The target is arsenate reductase from Pseudidiomarina, possibly a single domain of the full protein, and the binder is a nanobody. The site spans a helical surface, the strands beside it and several surrounding loops.

Target sequence: MVVNTSQPILYGIPNCDTVKKAERWLNQHGIAYSFHDIRKQPLSKEQWQALVTLVGSEAIINKRSTSWRGLSESEQQLASSEAVVNLLQLHPTLMKRPLVTPIAATKPETFVIGFKEAVWAQEFQTA

Starting nanobody: QVQLQESGGGLVQAGGSLRLSCAASGSISGSFTVGWYRQAPGKQRELVAVIVSKRTEYADSVKGRFTISRDNAKNTVYLQMDSLRPEDTAVYYCNAIRSRGPLEVYWGQGTQVTVSS

This is the structural model for those sequences.
Amino acid sequence: MVVNTSQPILYGIPNCDTVKKAERWLNQHGIAYSFHDIRKQPLSKEQWQALVTLVGSEAIINKRSTSWRGLSESEQQLASSEAVVNLLQLHPTLMKRPLVTPIAATKPETFVIGFKEAVWAQEFQTA
Amino acid sequence: QVQLQESGGGLVQAGGSLRLSCAASGSISGSFTVGWYRQAPGKQRELVAVIVSKRTEYADSVKGRFTISRDNAKNTVYLQMDSLRPEDTAVYYCNAIRSRGPLEVYWGQGTQVTVSS
Repeated sequence: MVVNTSQPILYGIPNCDTVKKAERWLNQHGIAYSFHDIRKQPLSKEQWQALVTLVGSEAIINKRSTSWRGLSESEQQLASSEAVVNLLQLHPTLMKRPLVTPIAATKPETFVIGFKEAVWAQEFQTA
Repeated sequence: QVQLQESGGGLVQAGGSLRLSCAASGSISGSFTVGWYRQAPGKQRELVAVIVSKRTEYADSVKGRFTISRDNAKNTVYLQMDSLRPEDTAVYYCNAIRSRGPLEVYWGQGTQVTVSS
């Protein structure tokens, strides 16, 4: 019986340098994945909520982005996960890129976010 | 193919309790999140509670009153609703997101909860 056939999804934007670095690393290490362009194929509110809850409201937001700097002070407070989801629907580039989940087919709660080679080496090795 | 069916709704007086159940047909093995949303007449559907793995998250308006839980052996998700208020009146929908790589979204048909003052 086939137990699990899923593979990681990389959420990002194709012309982002950090995303390109992550893709090269995955290819070099023989890790199969599918790319999801969060701008061209927008996620639903429910899909964003799932990712925000998985990663955490603070951890999923890229505070170095131009989109972040354009937010009001109240929006920057990230007052609730629903508020964060609403921001991500309007400004998907607020998401720290890339987000890869799952890392392990049998552990759907596993993820990495933002490309850091040492972290990714450890997380994919122990998966 | 996952089908979700809610039950346990009804009429209750303010301060009362209800327990909603969401039975899944087909495997929810590998489900990434399970959750409850609600929609009051004339309003948009809003998050009530969600489980991702071992973590839960609740809307501010229900924290301390509602508890989401999951029984994988029975393929069922529950929402225990205590200290109900008239503003909790809504149709409650079960939601599941299964990760097979892509995030697959499944909804139930809803169950009505009416809280009278």

Numbering runs sequentially along each chain and follows no antibody scheme. Nothing here is measured in a laboratory: every structure is modelled, and every outcome is judged from the computed interface.

At the start, the nanobody's framework, CDR1 and CDR3 meet the target helix carrying E46, Q47 and A50, while CDR2 covers target T53 and L54. Each step makes substitutions in the incumbent, the best design so far, and is compared with it.

Step 1 changes V to R at position 52 in CDR2 and L to T at position 103 in CDR3. The variant is predicted to bind much more weakly, and the model cannot place it with confidence. Binder V52 rests on target T53 and L54, and binder L103 on target Y11, Q47 and L51. Both substitutions put polar groups into largely nonpolar contacts, so either could be responsible.

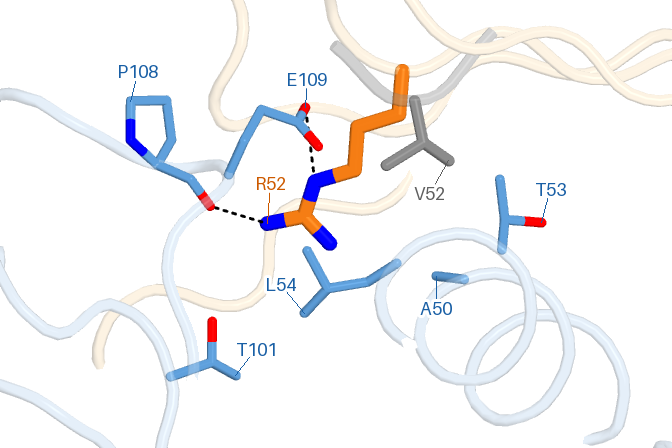
V to R at position 52 near target T53 and L54, with the old side chain gray, the new one orange and target residues blue. Here and below, any dashes link polar atoms that lie close in one sampled model; the discussion ignores those that don't recur across predictions.

Step 2, S to V at position 99 in CDR3, gives weaker predicted binding. The serine only grazes target P102, and the valine only grazes target T101 and P108. Binder I97 even gains packing on target A50, so the contacts do not explain the loss.

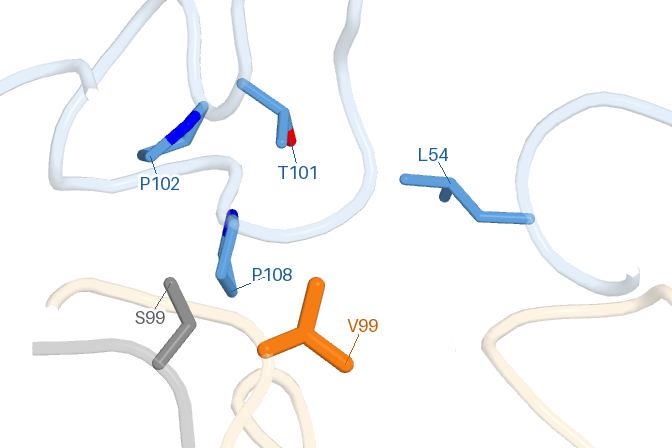
S to V at position 99, with target T101, P102 and P108.

Step 3 changes L to F at position 103. Predicted binding falls sharply, and no reliable pose emerges. Phenylalanine is hydrophobic like leucine, so shape is the likelier problem: a broad, rigid ring may not fit among target Y11, Q47 and L51.

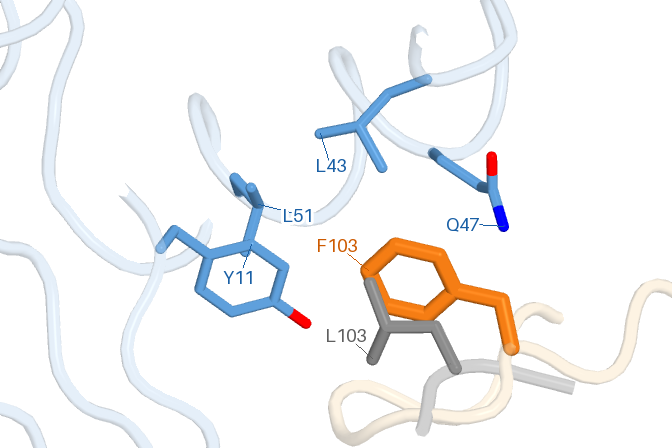
L to F at position 103, with target Y11, L43, Q47 and L51.

With step 4, S to G at position 53 in CDR2, the nanobody is predicted to bind more tightly, and this variant becomes the incumbent. The serine packs against target E109, whereas glycine just brushes P108 and E109. Elsewhere, binder I97 gains target Q47 as binder L103 loses it, and binder R100 reaches target P102 and the backbone of A105. Removing the side chain may let the nanobody settle differently against this loop.

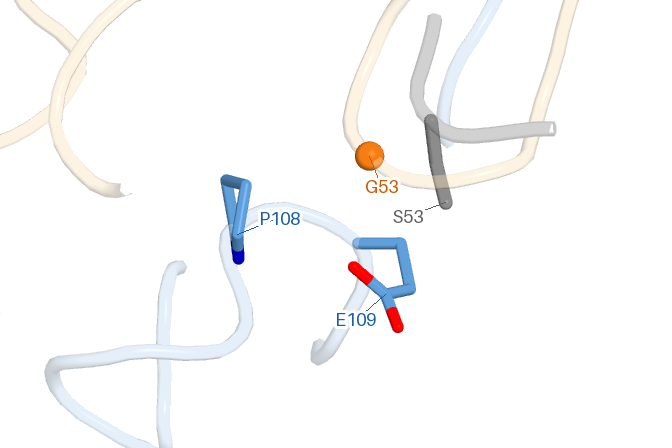
S to G at position 53, with target P108 and E109.

Step 5, G to K at position 30 in CDR1, leaves predicted binding about the same, so the incumbent stays. Glycine skims target P108, and lysine does little more at T106 and P108. This position seems to lie at the rim, where a long side chain can point into solvent.

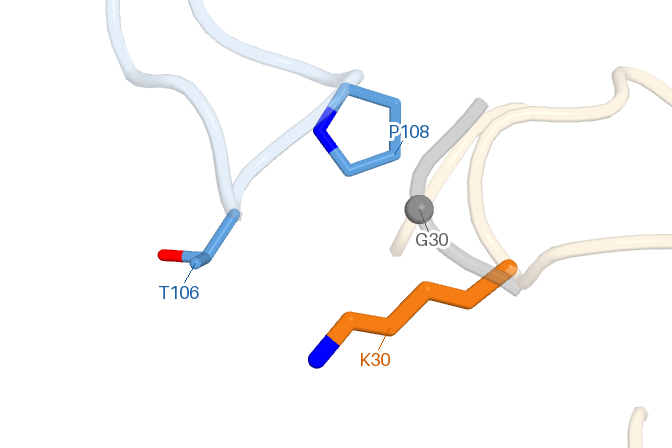
G to K at position 30, with target T106 and P108.

Step 6 changes R to K at position 100 in CDR3, and the result is predicted to bind more weakly. The arginine hydrogen-bonds to the backbone of target S6 and A105 and packs on S6, P102 and A105. Lysine keeps only the packing on S6, and binder G101 loses its backbone bond to target Q7. Positive charge alone evidently cannot reproduce the bridging done by arginine's forked tip.

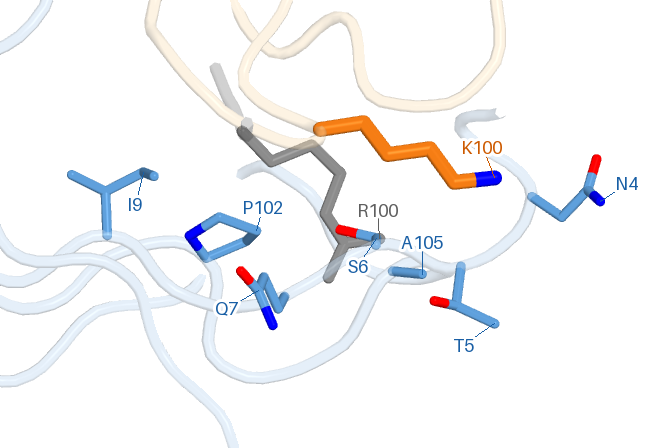
R to K at position 100, with target S6, Q7, P102 and A105.

Step 7, E to D at position 57 in CDR2, tightens predicted binding and is carried forward. The glutamate hydrogen-bonds to target Q49, T53 and S81. Aspartate keeps the bonds to T53 and S81 and still packs on T53. No new contact explains the gain, though a shorter side chain may hold its carboxylate against those hydroxyls with less freedom to lose.

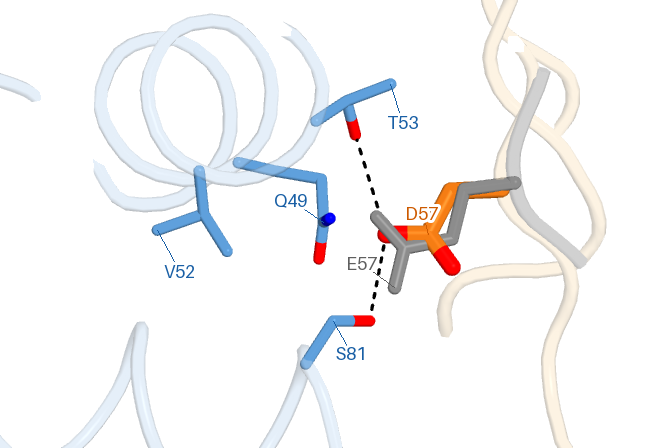
E to D at position 57, with target Q49, T53 and S81.

Step 8 pairs R to G at position 55 in CDR2 with S to G at position 99. This variant is predicted to bind far more weakly, with its placement left uncertain. Binder R55 packs on target L54 and hydrogen-bonds to its backbone, while binder S99 makes only glancing contacts. Losing the arginine is a plausible cause, but glycine could also loosen CDR3.

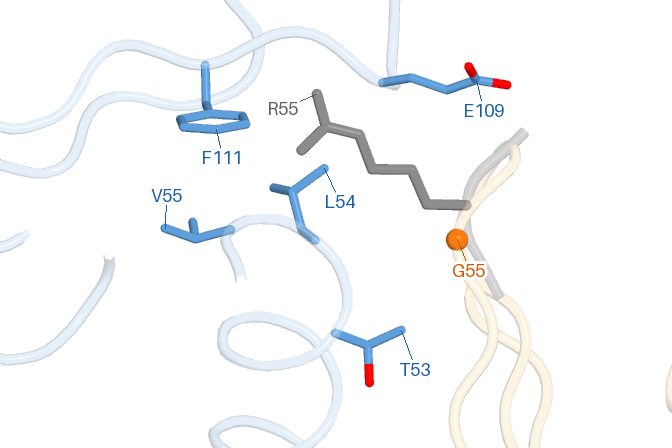
R to G at position 55, with target T53, L54 and E109.

Step 9 combines R to K at position 55 with V to E at position 105 in CDR3. The pair is predicted to bind more tightly, and both substitutions enter the incumbent. Lysine preserves the arginine's contacts with target L54 and adds packing on E109. Where valine simply packs on target Q47, glutamate hydrogen-bonds to S44 and Q47, despite lying near the like charge of target E46. Binder N95 also gains packing on target E46. This step alone cannot divide the credit.

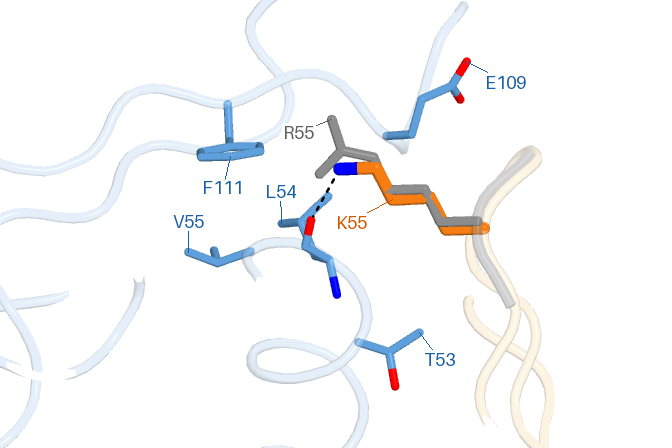
R to K at position 55, with target T53, L54, E109 and F111.

In step 10, G to S at position 30 and G to D at position 53 bring a large drop in predicted binding, and the model finds no dependable pose. Both glycines lie lightly against target P108, and binder G53 is also beside target E109. An aspartate there could crowd the loop and repel the glutamate, although the serine is not tested separately.

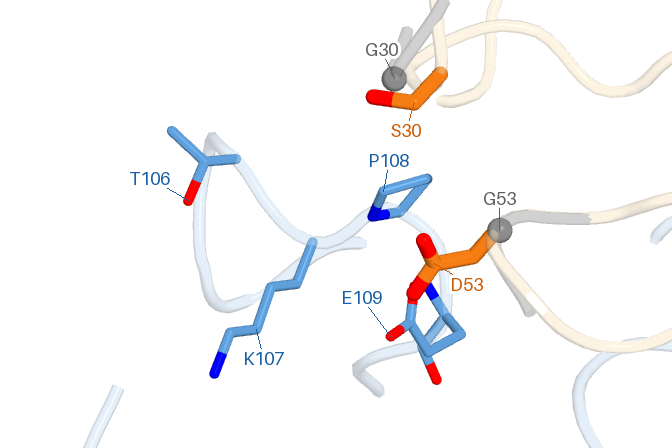
G to D at position 53 and G to S at position 30, laid onto the earlier design's pose beside target T106, K107, P108 and E109.

Step 11, L to M at position 103, makes no appreciable difference to predicted binding, and leucine stays. In the incumbent, leucine packs on target I9 and Q47; methionine packs on L43 and Q47. A flexible nonpolar chain apparently adapts to this space in a way that phenylalanine does not.

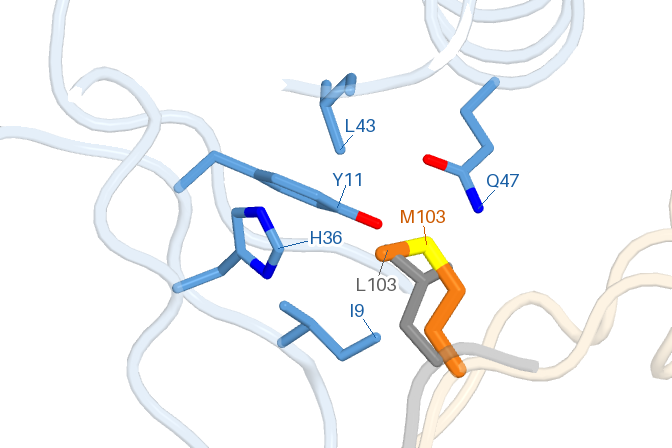
L to M at position 103, with target I9, L43 and Q47.

Step 12 changes R to S at position 100 and G to Y at position 101. The variant is predicted to bind more tightly and takes over as incumbent. Serine retains the arginine's packing on target S6 and P102, though not on Q7. Tyrosine keeps the glycine's backbone bond to target Q7 and adds packing on Q7 and S34, while binder S31 and V52 gain target P108. The ring may make up for the smaller neighbour, but neither substitution is isolated. Arginine is therefore dispensable in this setting, despite step 6.

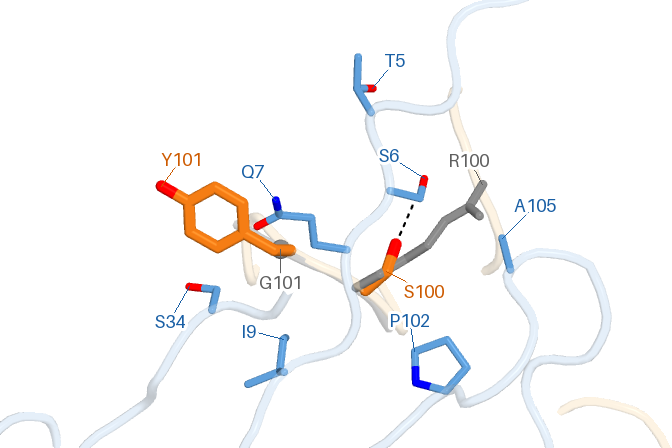
R to S at position 100 and G to Y at position 101, with target S6, Q7, S34 and P102.

Step 13 reverses K to R at position 55, and predicted binding is essentially unchanged, so lysine is kept. Both residues bond to the backbone of target L54 and pack on L54 and E109. Their equivalence suggests that the gain in step 9 owes more to binder E105, although the surrounding sequence has since changed.

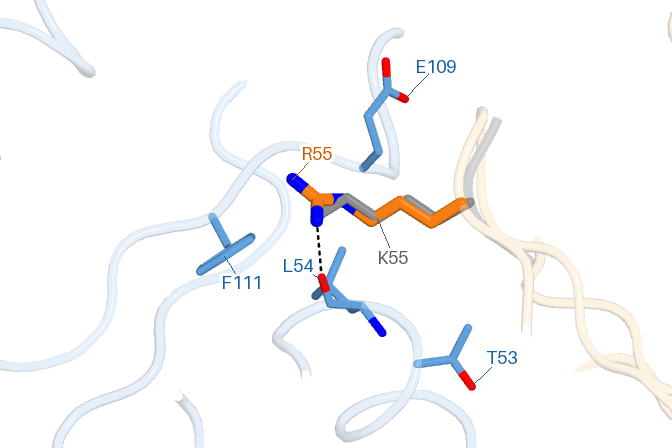
K to R at position 55, with target L54 and E109.

Step 14 makes G to L at position 53 and N to G at position 95 in CDR3. Together they weaken predicted binding. Leucine packs on target E109, which glycine only brushes, but binder S31 and V52 lose target P108, and V52 also loses L54. Position 95 gives up its packing on target E46. Bulk at 53 may push CDR2 away, though the missing asparagine could matter too.

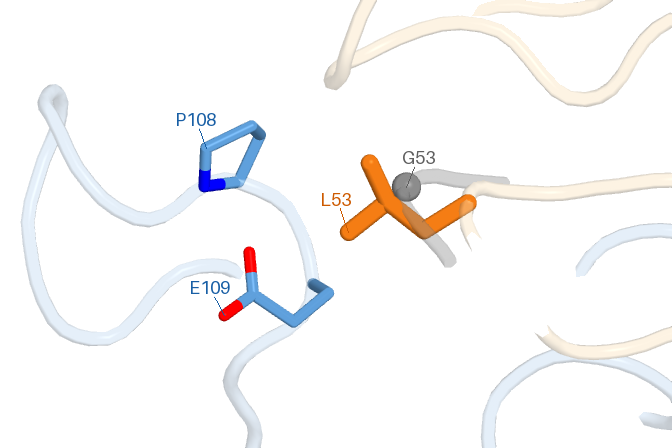
G to L at position 53, with target P108 and E109.

Step 15, V to F at position 52 with N to L at position 95, is predicted to bind more weakly. Phenylalanine adds target E109 to the valine's contacts with L54 and P108, and leucine packs on target E46 as asparagine does. However, binder S31 loses target P108, binder K55 loses target E109, and binder D57 loses its bond to target S81. The ring may displace its neighbours, but the leucine's share is unknown.

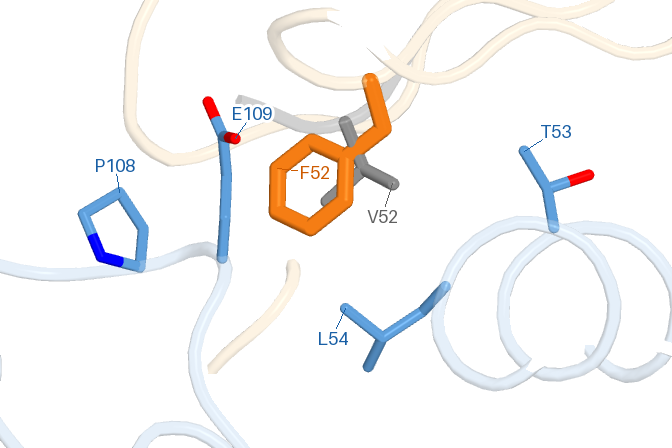
V to F at position 52, with target L54, P108 and E109.

Step 16 changes I to H at position 97 in CDR3, and predicted binding is much weaker. Histidine packs on target E46 and Q47, as isoleucine does, and adds a hydrogen bond to the E46 backbone. Meanwhile binder S31 and V52 lose target P108, and binder L47 loses target E82. A polar ring here may shift the whole nanobody, at a cost the new bond cannot repay.

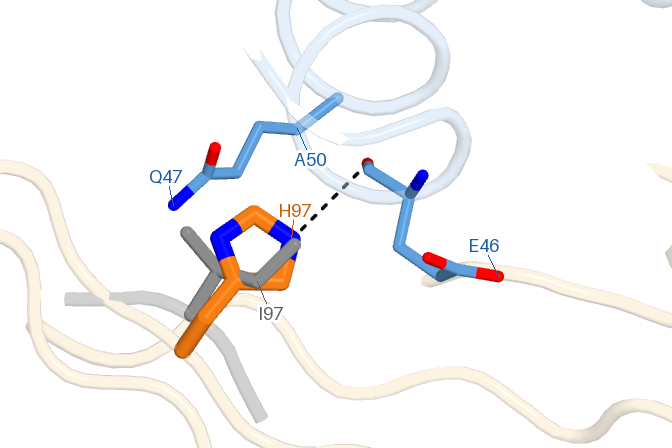
I to H at position 97, with target E46, Q47 and A50.

Step 17, S to W at position 99, yields a variant predicted to bind more weakly. Serine makes only faint contacts, whereas tryptophan packs on target Y11, Q47, A50 and L51. Again binder S31 and V52 lose target P108, so the extra local packing seems to come at the expense of the overall fit.

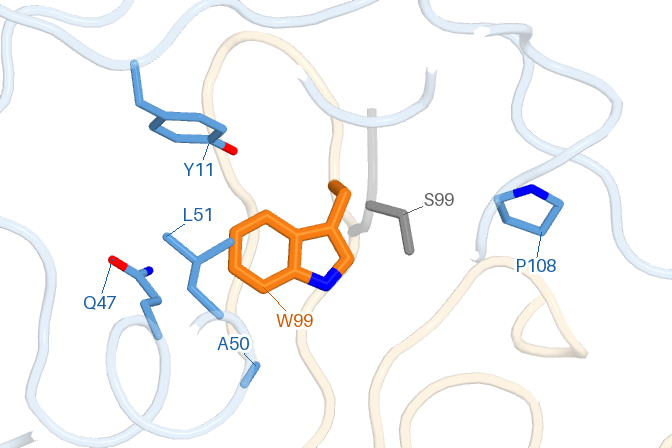
S to W at position 99, with target Y11, Q47, A50, L51 and P108.

The best design overall is the incumbent from step 12, which has a confidently modelled interface and is predicted to bind much more tightly than the start. It carries G53, K55, D57, S100, Y101 and E105.

Final nanobody: QVQLQESGGGLVQAGGSLRLSCAASGSISGSFTVGWYRQAPGKQRELVAVIVGKKTDYADSVKGRFTISRDNAKNTVYLQMDSLRPEDTAVYYCNAIRSSYPLEEYWGQGTQVTVSS

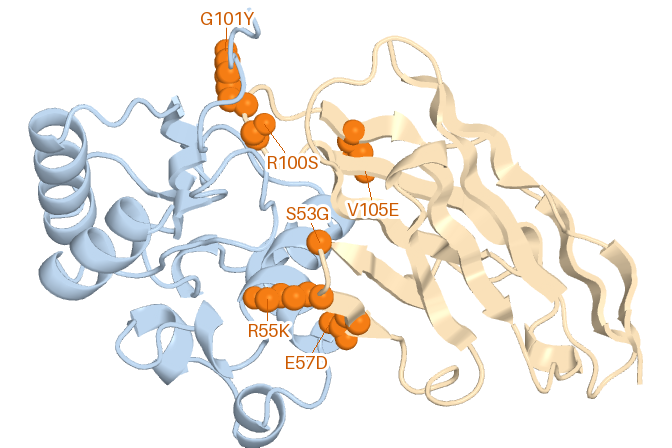
The whole final complex, with the target pale blue, the binder pale orange and side chains that differ from the start as orange spheres.

The predictions favor a binder that covers the target's helix from E46 to L54 while staying close to its P108 loop. On the helix, they favor isoleucine over histidine at binder position 97, supported by framework Y37, L47 and W107, which go untested. In CDR2 they favor glycine at 53, lysine or arginine at 55 to reach the backbone of target L54, and aspartate at 57 for target Q49, T53 and S81. Valine remains the choice at 52, though its alternatives appear only in paired substitutions.

In CDR3 they favor serine at 99 and leucine or methionine at 103. Serine at 100 with tyrosine at 101 suits the surface around target S6, Q7 and S34, and glutamate at 105 probably helps by bonding to target S44.

The predictions argue against rings at binder positions 97, 99 and 103 and, less certainly, against bulk at 52 or 53 and negative charge at 53. Added contacts at one position repeatedly accompany weaker predicted binding when the binder loses its hold elsewhere, especially on target P108.